Antibody Fv design against a Halorubraceae response regulator

The target was a response regulator from Halorubraceae, possibly a single domain of it: MRDQNESIKILHVDDEPGFADMAATFIEREDVRFNLKTVTSPDEGLQHIKTEPVDCIVSEHDMPEQTGIEFLESVRDEYTSLPFILYTGKGSETIAS

The starting binder, numbered sequentially along each chain, was: VH: QVQLVQSGAEVKKPGSSVKVSCKASGGTSRVDSISWVRQAPGQGLEWMGWIFRIFGLANYAQKFQGRVIITADESSNTAYMELNSLKSEDTAVYYCAKKRDNGNVLELGPGSFYFNIWGQGTMVTVSS VL: DIVLTQTPLSLPVSLGDQASISCRSSQSLLGSNGNTGLHWYLQKPGQSPKLLIYKASNRASGVPDRFSGSGSGTDFTLKISRVEAEDLGVYFCSQSLQLSSVTFGAGTKLELK

In silico complex, binder last:
Amino acid sequence: MRDQNESIKILHVDDEPGFADMAATFIEREDVRFNLKTVTSPDEGLQHIKTEPVDCIVSEHDMPEQTGIEFLESVRDEYTSLPFILYTGKGSETIAS
Amino acid sequence: QVQLVQSGAEVKKPGSSVKVSCKASGGTSRVDSISWVRQAPGQGLEWMGWIFRIFGLANYAQKFQGRVIITADESSNTAYMELNSLKSEDTAVYYCAKKRDNGNVLELGPGSFYFNIWGQGTMVTVSS
Amino acid sequence: DIVLTQTPLSLPVSLGDQASISCRSSQSLLGSNGNTGLHWYLQKPGQSPKLLIYKASNRASGVPDRFSGSGSGTDFTLKISRVEAEDLGVYFCSQSLQLSSVTFGAGTKLELK
């Protein structure tokens, strides 16, 4: 189980990864430690999960070849309880704003 | 079904602090957010802030910035709201609220903050 | 902050009446994800609020079909086709267009004449 001194390992999946909103939402919080890995497709995300520990997935929904919901379905085929956040609103999800 | 059970009523003096607990029971999701909403007697509802439990990340309504601290204890499935420097106008019922669990999946986006599960409320009375 | 204006503030009815409650937003509640961030709650005396309608028109689980929500942009309506005693209480609209700012209307009290 993770203690308070370990980083939270986040897999971020977004086909257009040059975005401040996700980083601002998670990285700028001084009281939480994150290890954020960004990939640009669901296929890369699935490969990453197989080789690296991941505590939570944060996925964009609007992706051209495979939506975030379709990605979730693929993840659930093998990772039935892995925490998954579906982000549906490009640029408007800045928590701090 | 998830239930939110809050700590009991409190009577406080001006200038003191109060810490209200909200325990989630019957739930299975590790991905959720807990919001705090208060209601002064005879008044409407006022959102105070929320916390992502898995991340321990809290966000506060601008009005309460600097006075409210929202925390969570993962081992006990309990969220806390602490309000400092109490005044008589802080007399209110304090609710915790969340969306129903959805298999360790949480949608974030415009329109995603609506609450189908509410705690029973905690009356906090501030009087000298 | 987005201001929600409810009308009327008090709505006297007889049981069996049709009731209609308005909520107007100071700005559009249409999100970039295509969702409308307007929700409706009922609070009965001495109880916690209960979600009725989410995202303008979706009925929450367990809510009778006599409740319906409609509207878009800035103007929204909650309708009760046939008021029952259990429907009496205060109705609040709420908006969650942004995660950092949730606001509520002042409430509409549905009460017997």

All structures and binding effects described here were computed, and none was measured experimentally.

Trial 1. Leucine in place of VH Asn59 gave a predicted interface worse than that of the starting design, which remained the current lead. The asparagine had no stable contact, whereas leucine lay against target Phe26. That added hydrophobic contact did not explain the decline.

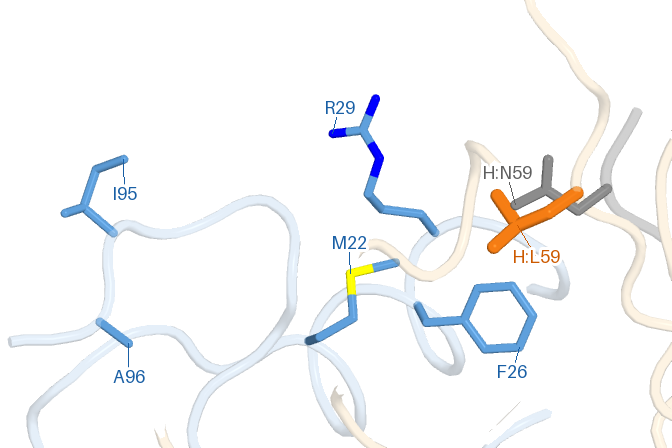
Leucine in place of VH Asn59 near target Phe26 and Arg29, with the old side chain gray, the new one orange and target residues blue. Dashes in these pictures mark polar contacts in a single prediction; a bond that most other predictions lack is treated as absent in the text.

Trial 2. Isoleucine in place of VH Val105 and histidine in place of VH Leu108 sharply diminished predicted affinity, and no reliable complex emerged. Val105 had touched target Leu72, while Leu108 had met target Ile85 and made backbone hydrogen bonds with Leu86 and Thr88. Polar histidine may have suited that surface poorly, though either replacement could have been responsible.

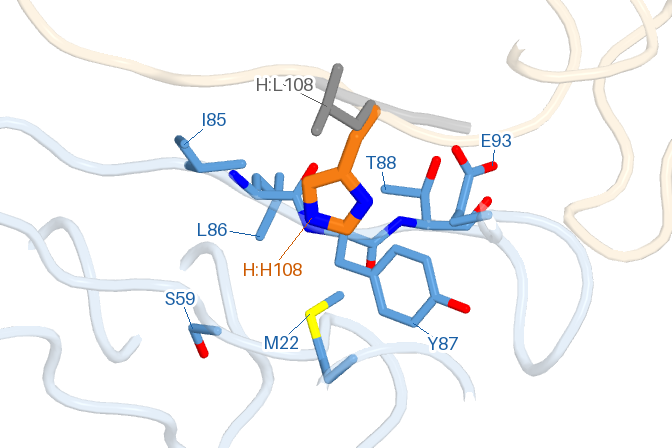
Histidine in place of VH Leu108, overlaid on the earlier pose, with target Ile85, Leu86 and Thr88.

Trial 3. With glutamate in place of VL Gln98, predicted binding improved, and the variant became the current lead. Neither residue made a lasting target contact. VH Phe55 gained a backbone hydrogen bond to target Arg33, so the benefit may have been indirect.

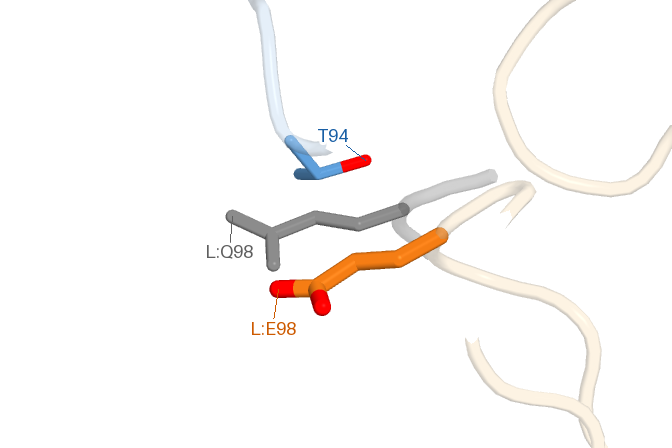
Glutamate in place of VL Gln98, with target Thr94.

Trial 4. The binder with leucine in place of VH Ile54, phenylalanine in place of VH Leu57, tyrosine in place of VH Leu106 and leucine in place of VL Ser100 was expected to bind far less avidly than the current lead. Leu54 added target Cys56, but Phe57 lost target Phe26 and Glu30, keeping only Phe34. Tyr106 preserved its backbone bonds, and VL position 100 stayed out of contact. The binder also shifted, perhaps to accommodate the larger side chains.

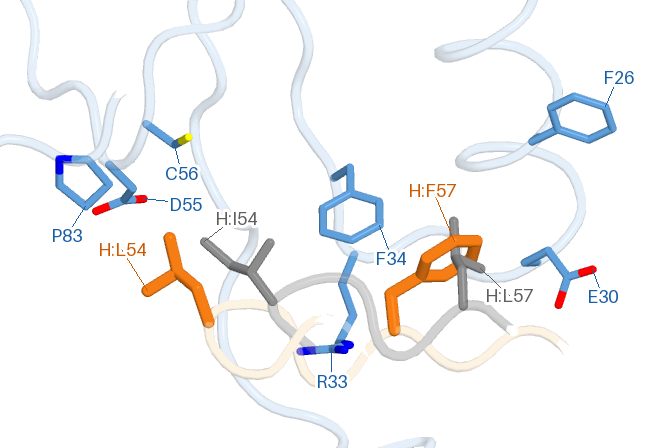
Phenylalanine and leucine in place of VH Leu57 and Ile54, with target Phe26, Phe34, Cys56 and Pro83.

Trial 5. Glycine in place of VL Leu99 made the modelled interface much worse than the current lead's. Removing the side chain abolished its contact with target Met22, and VH Phe52 lost target Phe26. The leucine had probably helped support this hydrophobic patch, and glycine may also have loosened the loop.

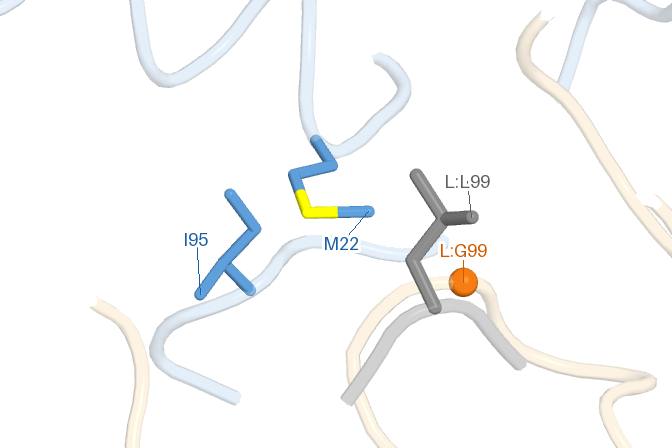
Glycine in place of VL Leu99, with target Met22 and Ile95.

Trial 6. Tyrosine in place of both VH Phe52 and Phe55, proline in place of VH Gly56 and phenylalanine in place of VH Leu108 greatly reduced predicted affinity, leaving the binder's placement uncertain. Phe55 had nestled among target Ile10, Phe26, Ile27, Phe34 and Ile85. Burying a hydroxyl there could have been costly, although the other replacements might also have strained the fit.

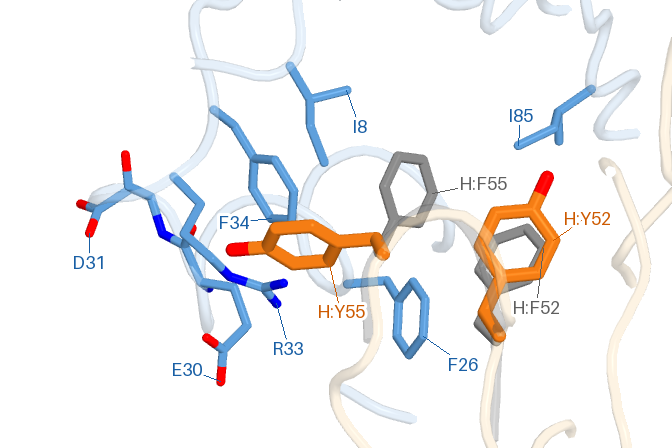
Tyrosines in place of VH Phe55 and Phe52, overlaid on the earlier pose, with target Phe26, Phe34 and Ile85.

Trial 7. With aspartate in place of VH Leu108, tyrosine in place of VH Gly109 and tryptophan in place of both VL Ser32 and Glu98, predicted binding weakened severely. No dependable pose was found. Plausibly, a charge was unwelcome where leucine had covered target Ile85 and Tyr87, or the new rings crowded the region around target Thr88.

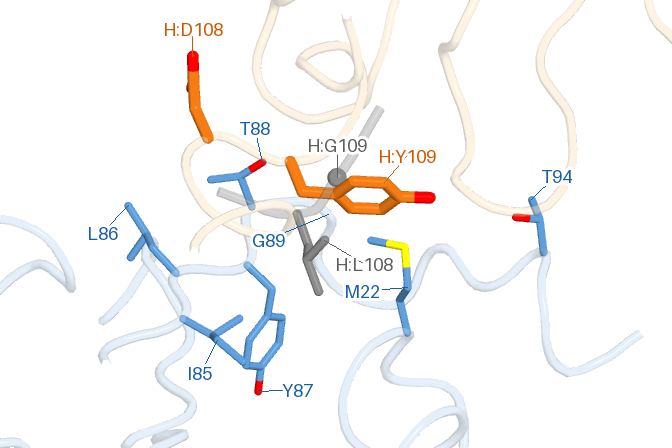
Aspartate and tyrosine in place of VH Leu108 and Gly109, overlaid on the earlier pose, with target Ile85, Tyr87 and Thr88.

Trial 8. The binder with proline in place of both VH Val105 and Gly109, glycine in place of VL Ser32 and threonine in place of VL Asn33 was expected to bind much less avidly, and could not be placed with confidence. Prolines may have distorted the CDR-H3 stretch that paired with the target's strand. The asparagine that had hydrogen-bonded to target Thr88 was also gone.

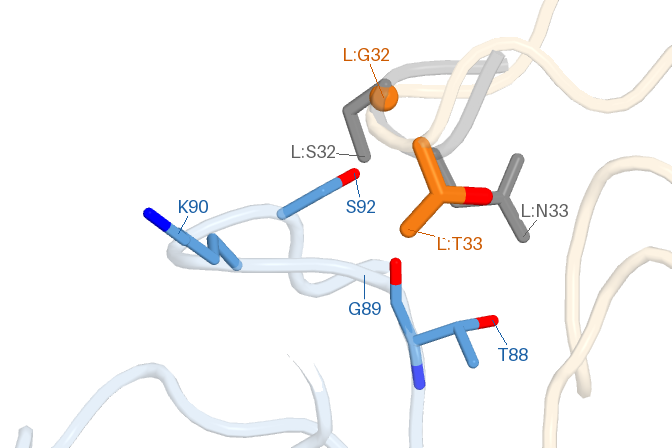
Threonine and glycine in place of VL Asn33 and Ser32, overlaid on the earlier pose, with target Thr88 and Gly89.

Trial 9. Leucine in place of VH Ala58 gave a far poorer predicted interface, with no trustworthy binding arrangement. Alanine had hydrogen-bonded to target Arg29 through its backbone. Leucine could in principle do likewise, so its bulk may have disturbed CDR-H2.

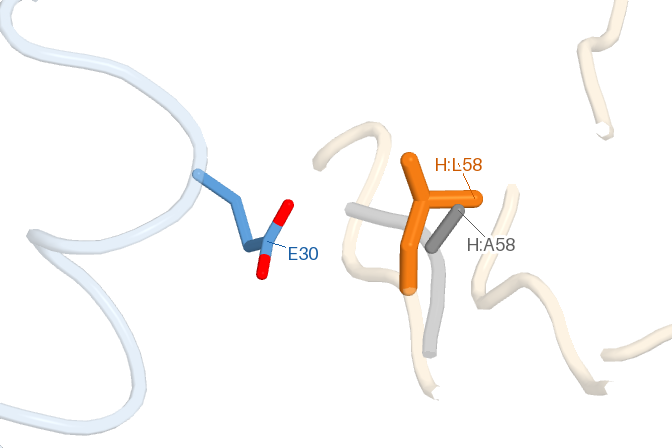
Leucine in place of VH Ala58, with target Glu30.

Trial 10. Glutamate in place of VH Asn102 and aspartate in place of VL Asn33 lowered predicted affinity relative to the current lead. Position 102 remained out of contact, while Asp33 lost the hydrogen bond to target Thr88 and only grazed it. Unlike asparagine, aspartate's side chain cannot normally donate a hydrogen bond, which may have mattered here.

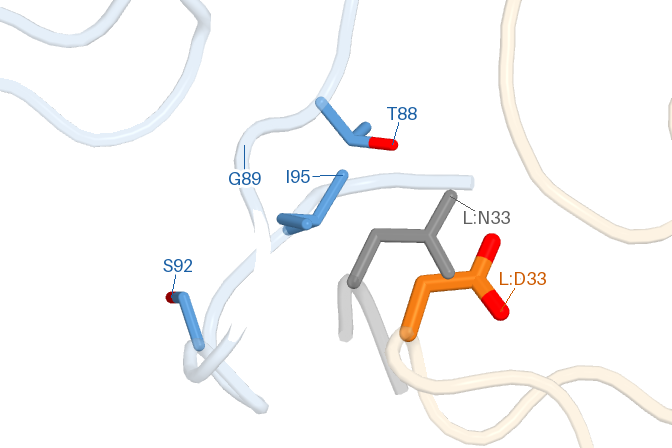
Aspartate in place of VL Asn33, with target Thr88 and Ser92.

Trial 11. With isoleucine in place of both VH Glu107 and Leu108, predicted binding strengthened, and this design became the current lead. Position 107 traded a hydrogen bond to target Thr88 for nonpolar contact with target Leu86 and Ala96. Ile108 kept its packing and backbone pairing, though it lost a further bond to Thr88. Isoleucine favors extended backbones, which may have suited this strand-like segment.

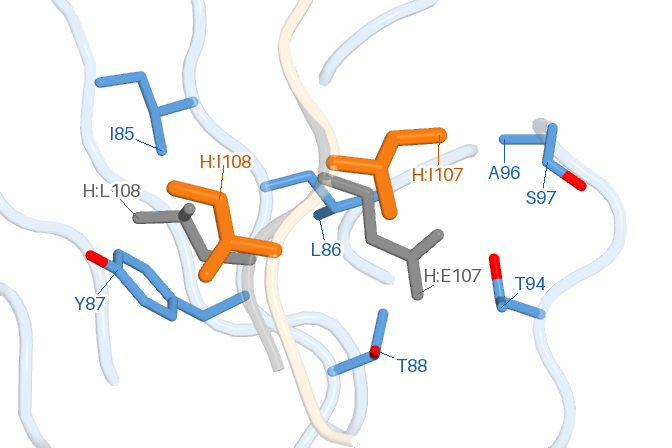
Isoleucines in place of VH Leu108 and Glu107, with target Ile85, Leu86, Tyr87 and Ala96.

Trial 12. The binder with asparagine in place of VH Leu57, glutamate in place of VH Asn104, phenylalanine in place of VH Val105 and leucine in place of VH Ile108 was expected to bind far more weakly. Its pose moved. Asn57 lost target Phe26 and Ile27, and Leu108 lost target Tyr87. Phe105 reached more hydrophobic residues, but Glu104 lacked asparagine's hydrogen bonds to target Arg76, Ser81 and Phe84, a loss that probably contributed.

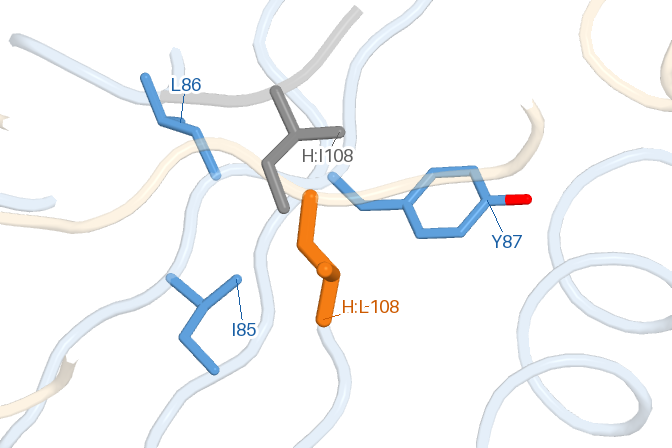
Leucine in place of VH Ile108, with target Ile85, Leu86 and Tyr87.

Trial 13. Valine in place of VH Ile108 and leucine in place of VH Gly109 left the computed interface much worse than the current lead's. Leu109 reached target His61, Leu86 and Tyr87, but Val108 lost target Ile85 and its backbone pairing with Thr88. The binder moved, and VL Asn33 lost its bond to Thr88, suggesting that the added bulk displaced the loop.

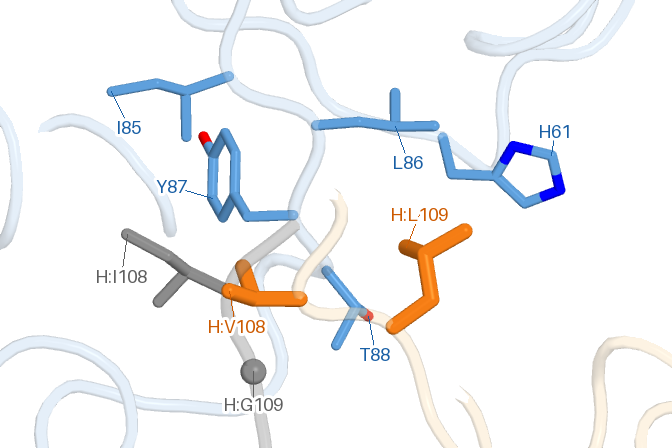
Valine and leucine in place of VH Ile108 and Gly109, with target His61, Ile85, Tyr87 and Thr88.

Trial 14. Methionine in place of VH Leu57, glutamate in place of VH Gly103, aspartate in place of VH Val105 and tryptophan in place of VL Ser32 cut predicted affinity steeply. The modelled complex was unreliable. Possible causes included a charge beside hydrophobic target Leu72 and a large ring where serine had hydrogen-bonded to the backbone of target Gly89.

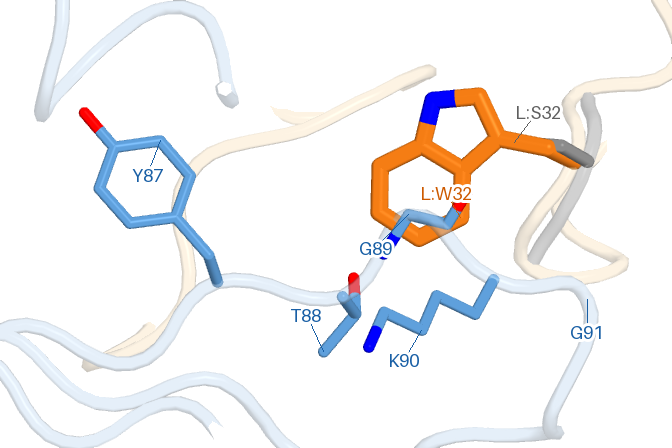
Tryptophan in place of VL Ser32, overlaid on the earlier pose, with target Thr88, Gly89 and Lys90.

Trial 15. With isoleucine in place of VH Gly103 and tyrosine in place of VH Val105, predicted binding fell substantially. Ile103 found no stable partner, while Tyr105 touched target Ile69 and Phe84 as well as Leu72. Between them, VH Asn104 lost its hydrogen bonds to target Ser81 and Phe84, which apparently outweighed the extra packing and a new salt bridge from VL Lys55 to target Glu93.

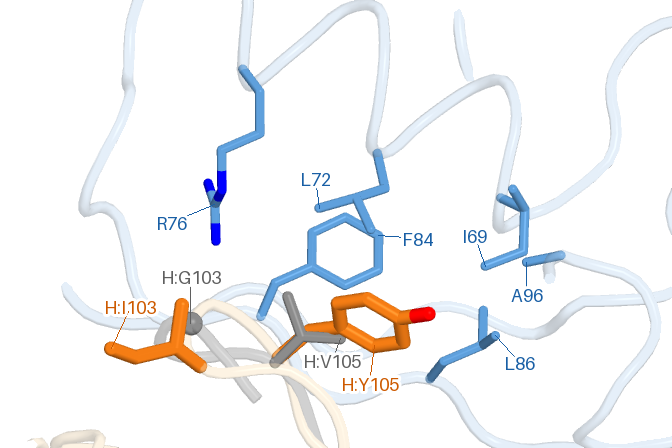
Tyrosine and isoleucine in place of VH Val105 and Gly103, with target Ile69, Leu72, Arg76 and Phe84.

Trial 16. The binder with tryptophan in place of VH Val105 and serine in place of VL Lys55 was expected to bind far less avidly. Serine gave up a marginal contact with target Ser97. Trp105 reached target Ile69, Leu72 and Phe84, but the binder was repositioned. As in the other aromatic variants at 105, the ring may have been too large, although it was never tested alone.

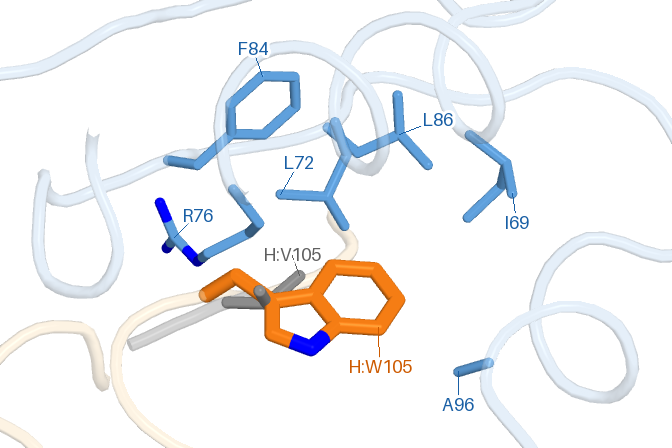
Tryptophan in place of VH Val105, with target Ile69, Leu72 and Phe84.

Trial 17. Leucine in place of VH Phe52, aspartate in place of VH Gly56, lysine in place of VH Leu57 and glutamate in place of VH Arg100 gave a better predicted interface and became the current lead. Leu52 kept target Phe26 and added Ile85. Asp56 formed a salt bridge with target Arg33, and Lys57 formed another with target Glu28, keeping Phe26 but losing Ile27 and Phe34. Position 100 made no persistent contact. Complementary charges beside the hydrophobic patch probably helped, though no replacement was isolated.

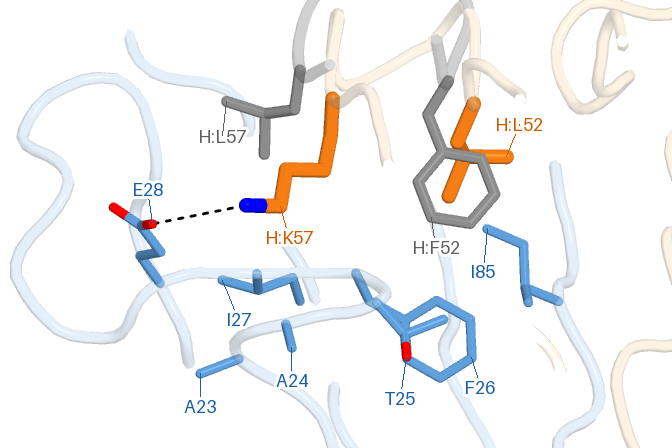
Lysine and leucine in place of VH Leu57 and Phe52, with target Phe26, Glu28 and Ile85.

Trial 18. Isoleucine in place of VL Leu99 left predicted affinity about the same, and the current lead was kept. Leucine had by then only brushed target Thr25 and Tyr87, and isoleucine similarly brushed Met22 and Thr25. Either aliphatic side chain seemed adequate where glycine had not been.

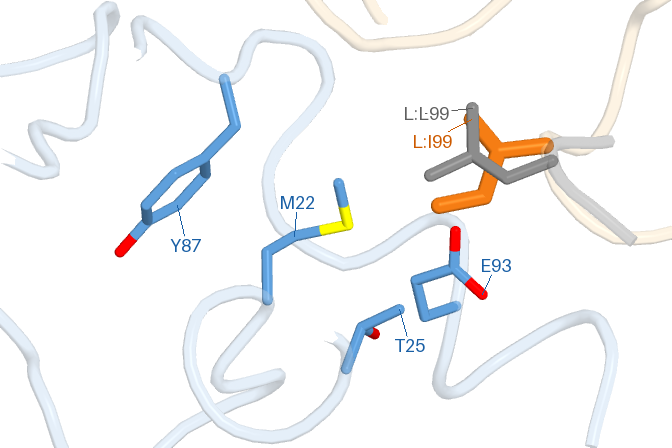
Isoleucine in place of VL Leu99, with target Met22, Thr25 and Tyr87.

The best design combined the replacements from trials 3, 11 and 17. It had a confidently modelled interface and was predicted to bind far better than the starting design: VH: QVQLVQSGAEVKKPGSSVKVSCKASGGTSRVDSISWVRQAPGQGLEWMGWILRIFDKANYAQKFQGRVIITADESSNTAYMELNSLKSEDTAVYYCAKKEDNGNVLIIGPGSFYFNIWGQGTMVTVSS VL: DIVLTQTPLSLPVSLGDQASISCRSSQSLLGSNGNTGLHWYLQKPGQSPKLLIYKASNRASGVPDRFSGSGSGTDFTLKISRVEAEDLGVYFCSQSLELSSVTFGAGTKLELK

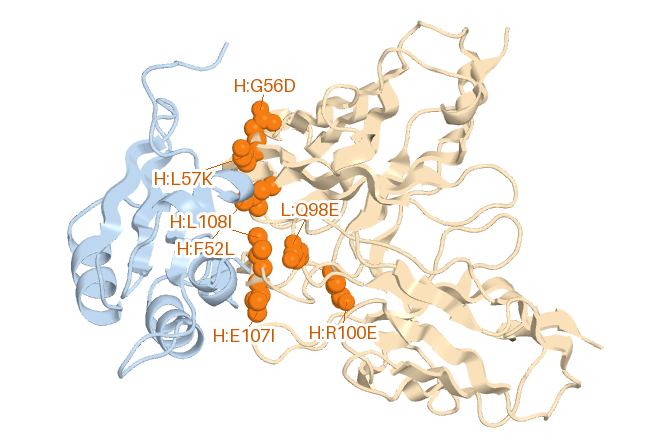
The final complex, with the target pale blue, the binder pale orange and side chains that differ from the start as orange spheres.

The predictions favored a binder that paired VH residues 104, 106 and 108 backbone to backbone with target Phe84, Leu86 and Thr88. Along that segment they favored asparagine at 104, compact valine at 105 against target Leu72, isoleucines at 107 and 108, and glycines at 103 and 109. VL Ser32 and Asn33 added hydrogen bonds to target Gly89 and Thr88.

The target's hydrophobic surface around Phe26, Phe34, Pro83 and Ile85 was best covered by nonpolar VH Val31, Leu52, Ile54 and especially Phe55. At its rim, the models favored VH Asp56 opposite target Arg33 and VH Lys57 opposite target Glu28. They also preferred glutamate at VL 98 and leucine or isoleucine at VL 99.

The clearest replacements to avoid, each tested alone, were leucine at VH 58 or 59 and glycine at VL 99. Combined trials also argued against rings or negative charges at VH 105 and 108, and against prolines in the contacting loops. Extra packing did not improve predicted binding when it came with disrupted backbone pairing.